# Reshaping a nanobody against a DUF2007 protein

Let's begin with a glutamate. It lies on a strand of our target, a DUF2007 domain-containing protein from the Terrabacteria group, and offers a partner both a backbone to pair with and a negative charge. Beside it runs a helix with exposed greasy side chains.

Here is the target: MARPKTLVAAAEFDDRSQAEEAWALLNDAGIPANVETDPGPLGRRVVSRVFVHRRDLDEAQRVLTPYVTGLG

And here is our starting nanobody: QVQLVESGGGLVQAGGSLRLSCAASERISRFYSVGWFRQAPGKEREFVAAIIVVFGRTDYADSVKGRFTISRDNNKNTISLQMNSLKPEDTAVYYCAAGRYSGGTPDPDDYDHWGQGTQVTVSS

Folding the sequences together gives this model.
């Protein structure tokens, strides 16, 4: 268990660049966040997650909603 | 184009359970939301459950809360609906849909891609 239990994943992206953009939006909103990327079992499938403190989860997702709805 | 294929429907006695699956021809993460709608004869299509893929958040119609659970399998490009404590009024054709989240209760008009449907029949 390397990750503190107080940190939870607020969002999950296929591309690290999208996770970094989300991180920047959270940072601009004053919400501390970390981006972590998992290489898949074969090193080809990656998932990038943006972690925030559990207490910030709802606000983080509210801040990210316009960004997420613009993807696609 | 994107194809959604439902499976797992059938006939079940009241109080029983079924698990529906929706397989997508593209990665689930491409879609903002994926969900389930149902339509009984002579009625309009109604919302059952949805997942907002990026957030992993779920939303349910009041009529199914506590009985149905939507989940995502990242490794198989599938969305599942576990239906417990089934009632005759759950009888309908169930459709998987993918599209964009519009806020609040998902509207069928927000979903651009639909499966062919799978019949669920709950007998007394």
């Amino acid at each position: 268990m390397a990750r503190p239990k107080t940190l939870v994943a607020a969002a999950e992206f296929d591309d690290r660049s999208q996770a970094e953009e989300a991180w920047a939006l959270l940072n601009d909103a004053g919400i501390p966040a970390n981006v972590e990327t998992d290489p898949g079992p074969l090193g080809r499938r990656v998932v990038s997650r943006v972690f925030v403190h559990r207490r910030d989860l709802d606000e983080a997702q509210r801040v990210l909603t316009p960004y997420v709805t613009g993807l696609g | 184009q994107v194809q959604l294929v439902e499976s797992g429907g059938g006939l079940v006695q009241a109080g029983g359970s079924l698990r529906l699956s929706c397989a997508a021809s593209e990665r689930i993460s491409r879609f903002y939301s994926v969900g389930w709608f149902r339509q009984a004869p002579g009625k309009e299509r109604e919302f059952v459950a949805a997942i907002i893929v990026v957030f992993g958040r779920t939303d349910y119609a009041d009529s199914v809360k506590g009985r149905f659970t939507i989940s995502r399998d990242n490794n198989k490009n599938t969305i599942s609906l576990q239906m417990n404590s089934l009632k005759p009024e759950d009888t309908a054709v169930y459709y998987c849909a993918a599209g964009r989240y519009s806020g609040g209760t998902p509207d069928p008009d927000d979903y651009d891609h639909w499966g062919q449907g799978t019949q669920v029949t709950v007998s007394s």

Every structure and binding effect we discuss is computed, and none is measured. Numbering runs sequentially along each chain, with no antibody scheme.

Our glutamate is the target's Glu12. Initially, the binder's Val54 pairs with its backbone and Arg72 with its charge, while the binder's Phe55 rests against the strand and helix. We compare each mutant with the reference, the best design so far. Swapped residues always belong to the binder, and the residues they touch belong to the target.

## F31N/R100T

Phe31, in CDR1, has no steady contact, and Arg100, in CDR3, grazes Thr69 and Leu71. The pair of swaps is a predicted gain for binding, and becomes our reference.

The nanobody shifts. Asn31 brushes Val68, Leu71 and Gly72, and Thr100 brushes Gly72. A few starting contacts go, but the binder's Arg30 now engages Glu12 and forms a salt bridge with Asp14. Shedding two bulky side chains may allow this new seating.

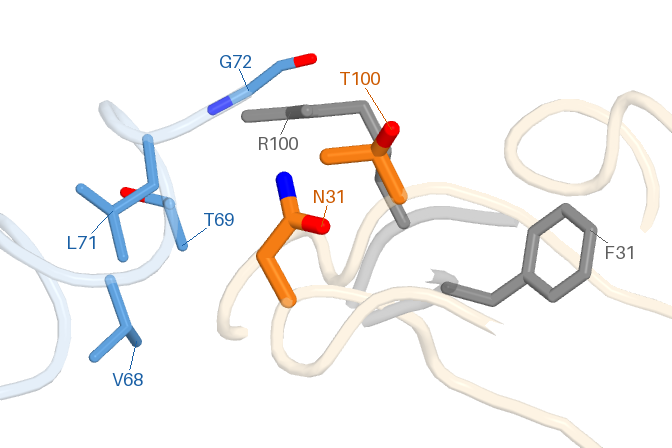
F31N/R100T near target Val68, Thr69, Leu71 and Gly72, with the old binder laid onto the new pose, old side chains gray, new ones orange and target residues blue. The close-ups each come from a single predicted structure, whose polar contacts are dashed; the text goes by what most predictions agree on, which may be fewer bonds.

## I28W/R57D

Ile28 makes no lasting contact, while Arg57, in CDR2, just reaches Gln61. Compared with the reference, this mutant shows a large loss of predicted affinity.

No reliable pose emerges. Arg57 paired with the target's Asp58 in the starting design, so an aspartate here might be repelled, though the bulky tryptophan could also be responsible.

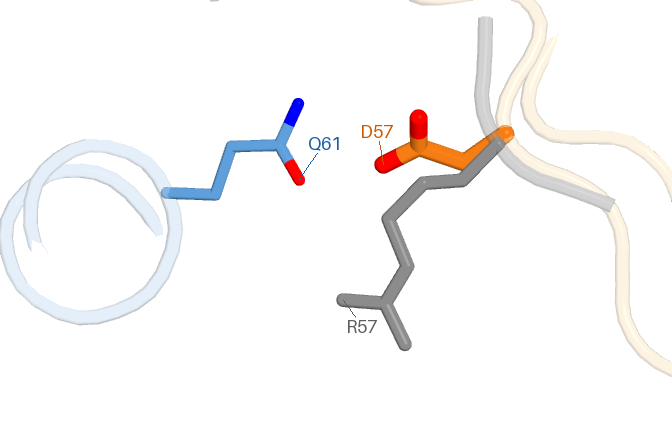
R57D beside target Gln61, with the mutant laid onto the earlier pose.

## S29T/R30N

Ser29 is now off the target. Arg30 lies against Phe13 and bridges to Glu12 and Asp14, but also sits near the positive Arg45. Predicted binding remains comparable, and we keep the reference.

Thr29 stays clear, while Asn30 touches Phe13 and hydrogen-bonds to the Glu12 backbone. That bond, plus relief from repulsion, may offset the lost salt bridges.

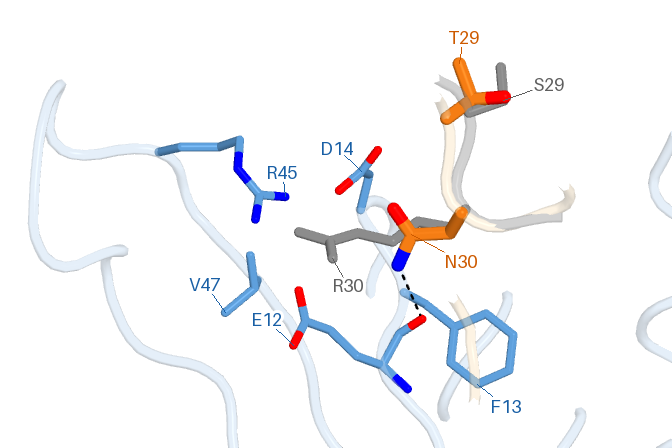
S29T/R30N near target Glu12, Phe13, Asp14 and Arg45.

## R27Q/V54H

Arg27 also sits near the like-charged Arg45. Val54 pairs with the Glu12 backbone and leans on Phe13 and Val68. These swaps are a predicted loss for binding.

Yet Gln27 hydrogen-bonds to Arg45, His54 keeps valine's contacts and adds a bond to the Glu12 backbone, and the binder's Arg72 regains its salt bridge. The contacts don't explain the loss, though histidine may suit those greasy neighbors poorly.

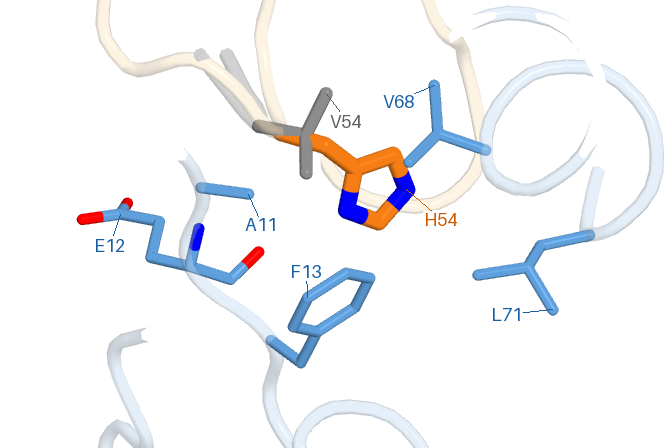
V54H among target Glu12, Phe13 and Val68.

## F55R/R57S

Phe55 nestles among Ala11, Gln61, Leu64 and Val68, and Arg57 skims Gln61. Against the reference, modelled affinity falls sharply.

The binder has no dependable placement. Putting a charge into that largely hydrophobic patch is probably costly, although Arg57 goes too.

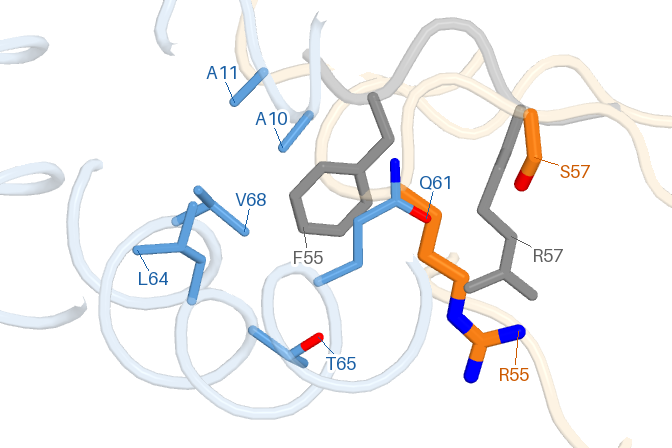
F55R/R57S near target Ala11, Gln61, Leu64 and Val68, overlaid on the earlier pose.

## R27E/V53T/G103L

Arg27 neighbors Arg45, Val53 has no regular partner, and Gly103 lightly meets Thr65 and Thr69. Predicted binding deteriorates badly.

We get no trustworthy pose. Glutamate might attract Arg45, but leucine may crowd the helix where glycine fits, and we cannot separate the three effects.

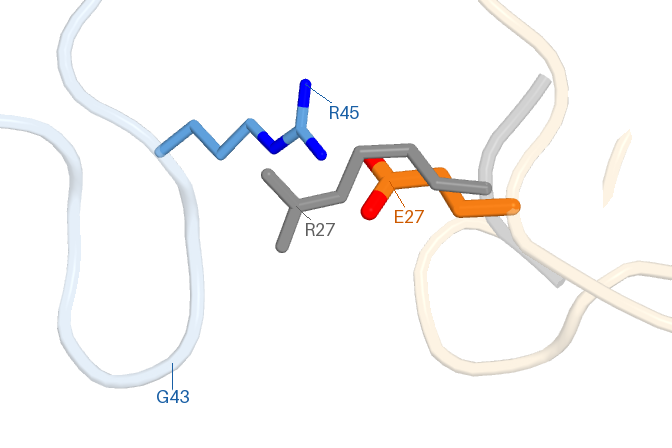
R27E near target Gly43 and Arg45.

## R30L/Y101R

Arg30 holds its salt bridges to Glu12 and Asp14, and Tyr101 rests on Thr69. The combination is a large predicted loss for binding.

The pose becomes uncertain. Those bridges proved dispensable with asparagine, so suspicion falls on leucine's lack of a polar group, or on losing the ring at 101.

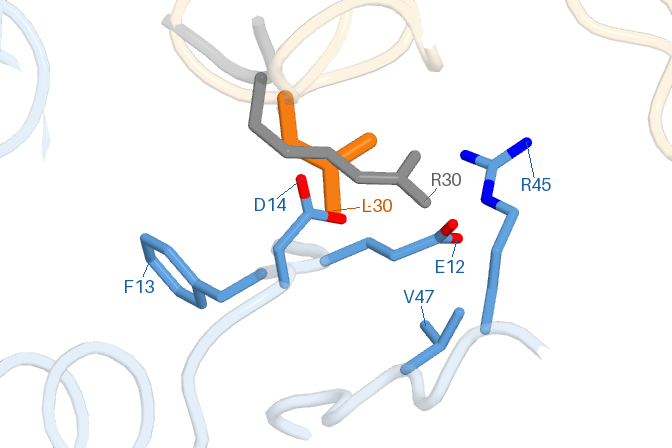
R30L near target Glu12, Phe13, Asp14 and Arg45.

## R27A/V53K/G103S

We return to Arg27 beside Arg45, Val53 with no steady contact, and Gly103 skirting Thr65 and Thr69. This mutant shows far lower computed affinity than the reference.

No convincing complex forms. Once again, removing a like charge fails to rescue the combination; perhaps Val53 or Gly103 helps shape its loop.

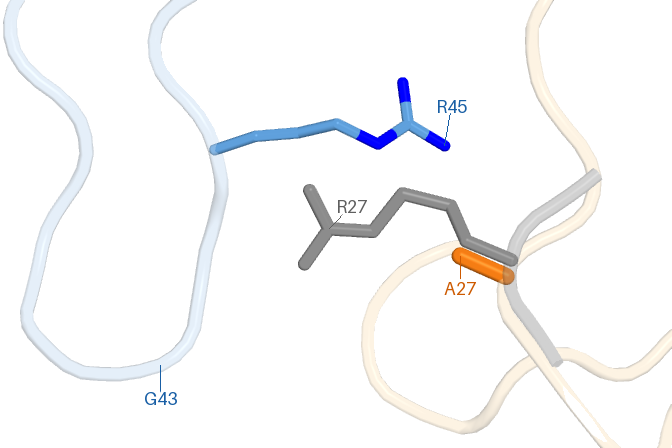
R27A near target Gly43 and Arg45, overlaid on the earlier pose.

## R27D/R30H/V54L

Both arginines lie near Arg45, with Arg30 bridging to Glu12 and Asp14, while Val54 meets Glu12, Phe13 and Val68. Predicted binding worsens greatly.

Placement is again unreliable. Both replacements for Val54 so far are larger, so space may be tight, but neither comes alone.

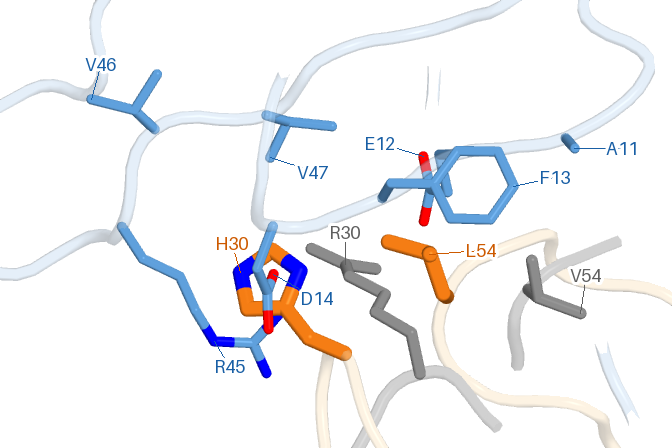
R30H/V54L near target Glu12, Phe13, Asp14 and Arg45, overlaid on the earlier pose.

## R30N/S102R/P106R

Arg30 engages the Glu12 to Asp14 stretch, Ser102 grazes Thr69, and Pro106 stands clear. Together, the swaps are a predicted gain for binding, and we carry all three forward.

Asn30 again bonds to the Glu12 backbone. Arg102 only brushes Thr69, and Arg106 finds no steady partner. Since R30N was neutral alongside S29T, the arginines may contribute, perhaps through long-range attraction to this acidic target.

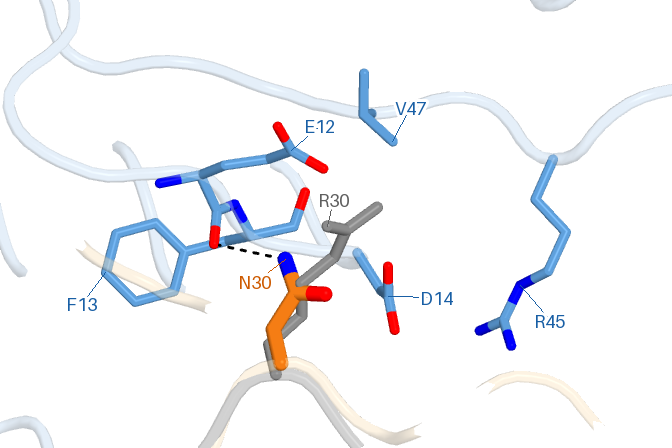
R30N near target Glu12, Phe13, Asp14 and Arg45.

## S33V/R102K

Ser33 is away from the interface, and Arg102 has its glancing contact with Thr69. Relative to the reference, the mutant gains predicted affinity and takes its place.

Val33 and Lys102 behave much like their predecessors, but the binder's Tyr101 now also leans on Thr65. The benefit may be indirect, through how CDR3 settles.

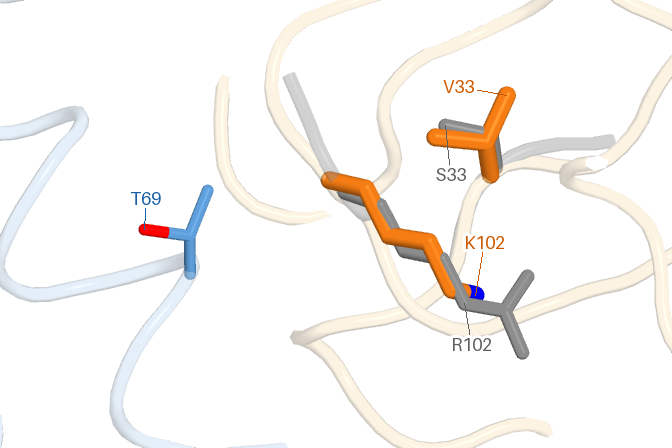
S33V/R102K, with target Thr69.

## F55W/Y101H

Phe55 occupies its patch by Ala11, Leu64 and Val68, with a backbone hydrogen bond to Gln61. Tyr101 covers Thr65 and Thr69. Modelled binding deteriorates severely.

No pose is credible, although both positions stay aromatic. Tryptophan may be too large, or histidine too polar.

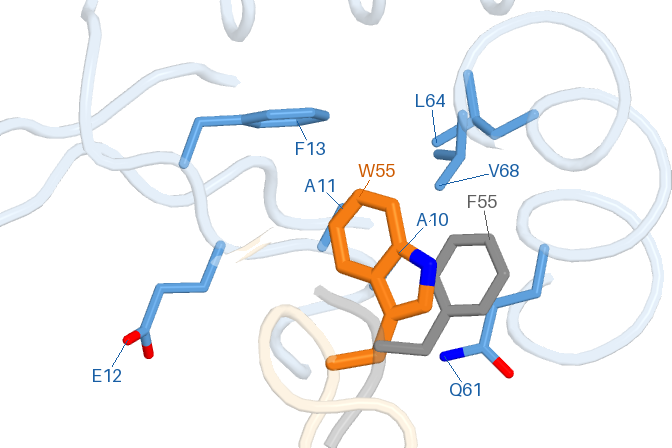
F55W among target Ala11, Gln61, Leu64 and Val68, overlaid on the earlier pose.

## I28L/S29T/I52L

None of these three residues holds a steady contact. Swapping them is a large predicted loss for binding.

Thr29 grazes Asp14, neither leucine engages the target, and the binder's Tyr101 lets go of Thr65. That hardly explains so big a drop. As S29T was tolerated earlier, the isoleucines may be supporting the loops.

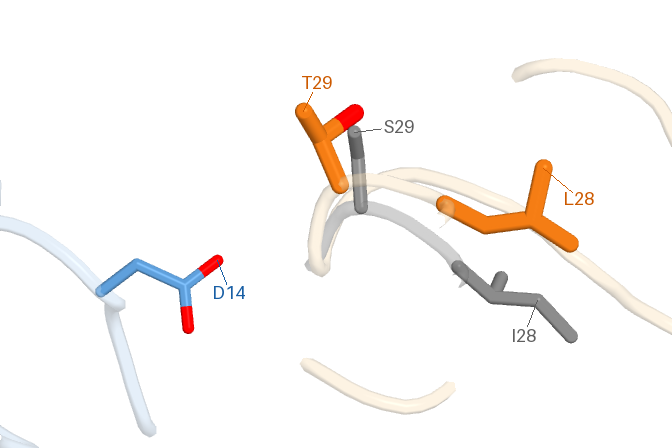
I28L/S29T, with target Asp14.

## N31I/Y101T

Asn31 now rests against Leu71, and Tyr101 against Thr65 and Thr69. Compared with the reference, expected affinity drops steeply.

The complex is too uncertain to read. Isoleucine seems a reasonable partner for leucine, but threonine probably cannot cover the helix as a ring does.

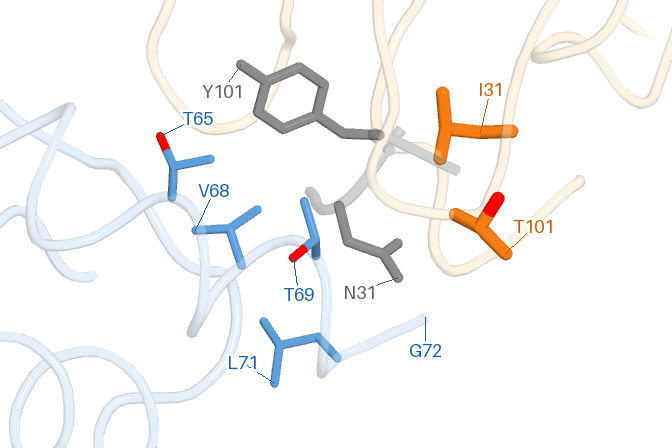
N31I/Y101T along target Thr65, Val68, Thr69 and Leu71, overlaid on the earlier pose.

## N30M/Y101N

In this reference, Asn30 only skims Glu12, Phe13, Asp14 and Gln18, while Tyr101 spans Thr65 and Thr69. Predicted binding declines greatly.

Met30 lies against the first three, but Asn101 keeps only Thr69. Extra contact at 30 apparently cannot make up for a small polar residue at 101, or methionine itself suits the acidic stretch poorly.

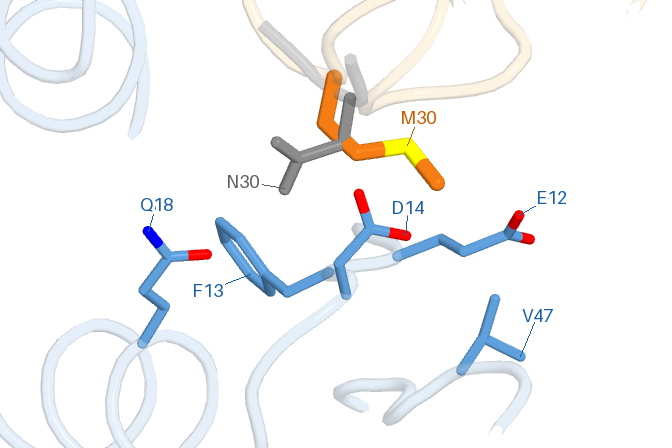
N30M near target Glu12, Phe13, Asp14 and Gln18.

## V54E/F55S

Val54 pairs with the Glu12 backbone, and together with Phe55 covers the surface from Phe13 to Leu64 and Val68. These swaps are a heavy predicted loss for binding.

No stable arrangement is found. The likely trouble is stripping away hydrophobic cover while bringing an acid next to Glu12.

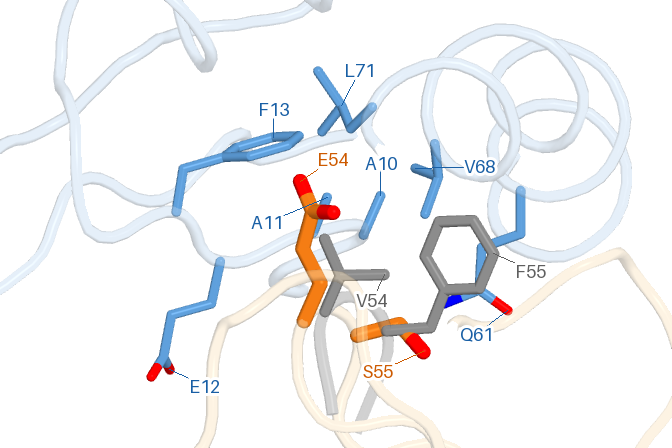
V54E/F55S near target Ala11, Glu12, Phe13 and Val68, overlaid on the earlier pose.

## N31L/Y101F

Asn31 touches Leu71, and Tyr101 touches Thr65 and Thr69. This mutant shows higher predicted affinity than the reference, and we adopt it.

Leu31 keeps the Leu71 contact, Phe101 adds Val68 to the two threonines, and the binder's Asn30 settles against Asp14. Both swaps remove polar groups, which plausibly suits this greasy helix face.

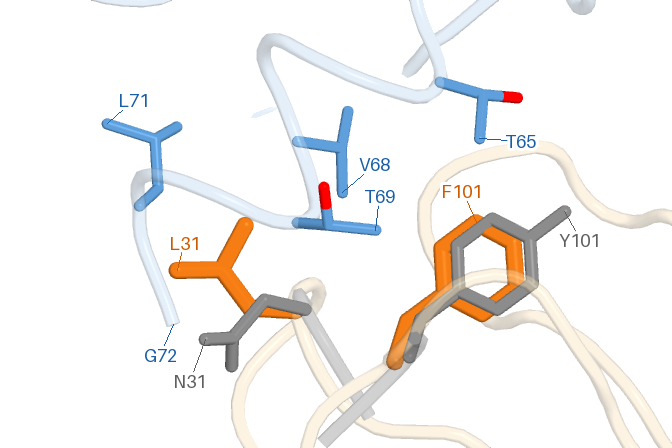
N31L/Y101F along target Thr65, Val68, Thr69 and Leu71.

## L31F/R57K/F101Y

Leu31 meets Leu71, and Phe101 spans Thr65, Val68 and Thr69. Arg57 now forms a salt bridge with Asp58 and a hydrogen bond to Gln61. Computed binding deteriorates sharply.

We lose any reliable pose. Tyr101 served in earlier references, so look to the other swaps: Phe31 may crowd the shifted pose, or lysine may fail to reproduce arginine's two interactions.

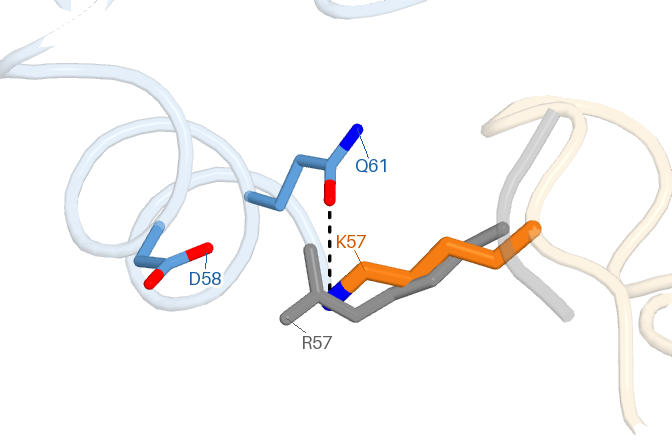
R57K beside target Asp58 and Gln61.

## N30G/F101V/G103A

Asn30 bonds to the Glu12 backbone and touches Asp14, Phe101 lies across the helix, and Gly103 grazes Thr65 and Thr69. The trio is a large predicted loss for binding.

Gly30 merely brushes Asp14, Val101 reaches only Val68, and Ala103 has no steady contact. The binder's Thr100 also leaves Gly72. The interface thins on both sides, which probably explains the drop.

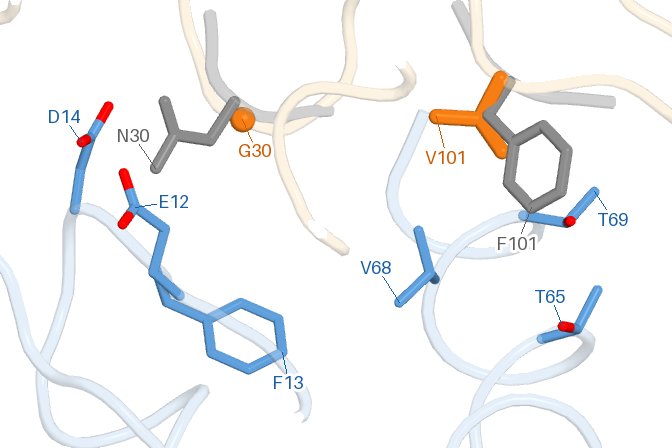
N30G/F101V near target Glu12, Asp14, Thr65, Val68 and Thr69.

## What this target wants

The best design is the N31L/Y101F mutant, which differs from the start by R30N/F31L/S33V/R100T/Y101F/S102K/P106R. Its predicted binding is far better than the start's, and its interface is modelled with confidence.

Here is its sequence: QVQLVESGGGLVQAGGSLRLSCAASERISNLYVVGWFRQAPGKEREFVAAIIVVFGRTDYADSVKGRFTISRDNNKNTISLQMNSLKPEDTAVYYCAAGTFKGGTRDPDDYDHWGQGTQVTVSS

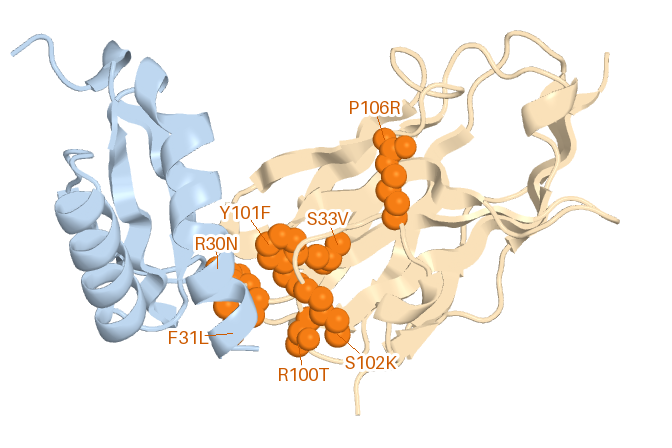
The final complex, with the target pale blue, the binder pale orange and side chains that differ from the start as orange spheres.

Because the swaps came in groups, what follows are patterns rather than single-residue verdicts. The predictions favor hydrophobic cover around the target's Val68. On the binder, that means a compact Val54 pairing with the Glu12 backbone, Phe55 between Ala11 and the helix, Phe101 across Thr65, Val68 and Thr69, and Leu31 against Leu71, with a modest Thr100 beside Gly72.

Around that center, they favor polar partners. The binder's Asn30 bonds to the Glu12 backbone, its Arg57 engages Asp58 and Gln61, and its Arg27 ends up bridging to Asp14 despite the nearby Arg45.

They disfavor charged or small polar residues in place of the central hydrophobic ones, extra bulk at binder positions 54 and 55, and giving up the six-membered ring at 101. Finally, be wary of residues that look idle: every mutant altering the binder's Ile28, Ile52, Val53 or Gly103 is predicted to bind far worse.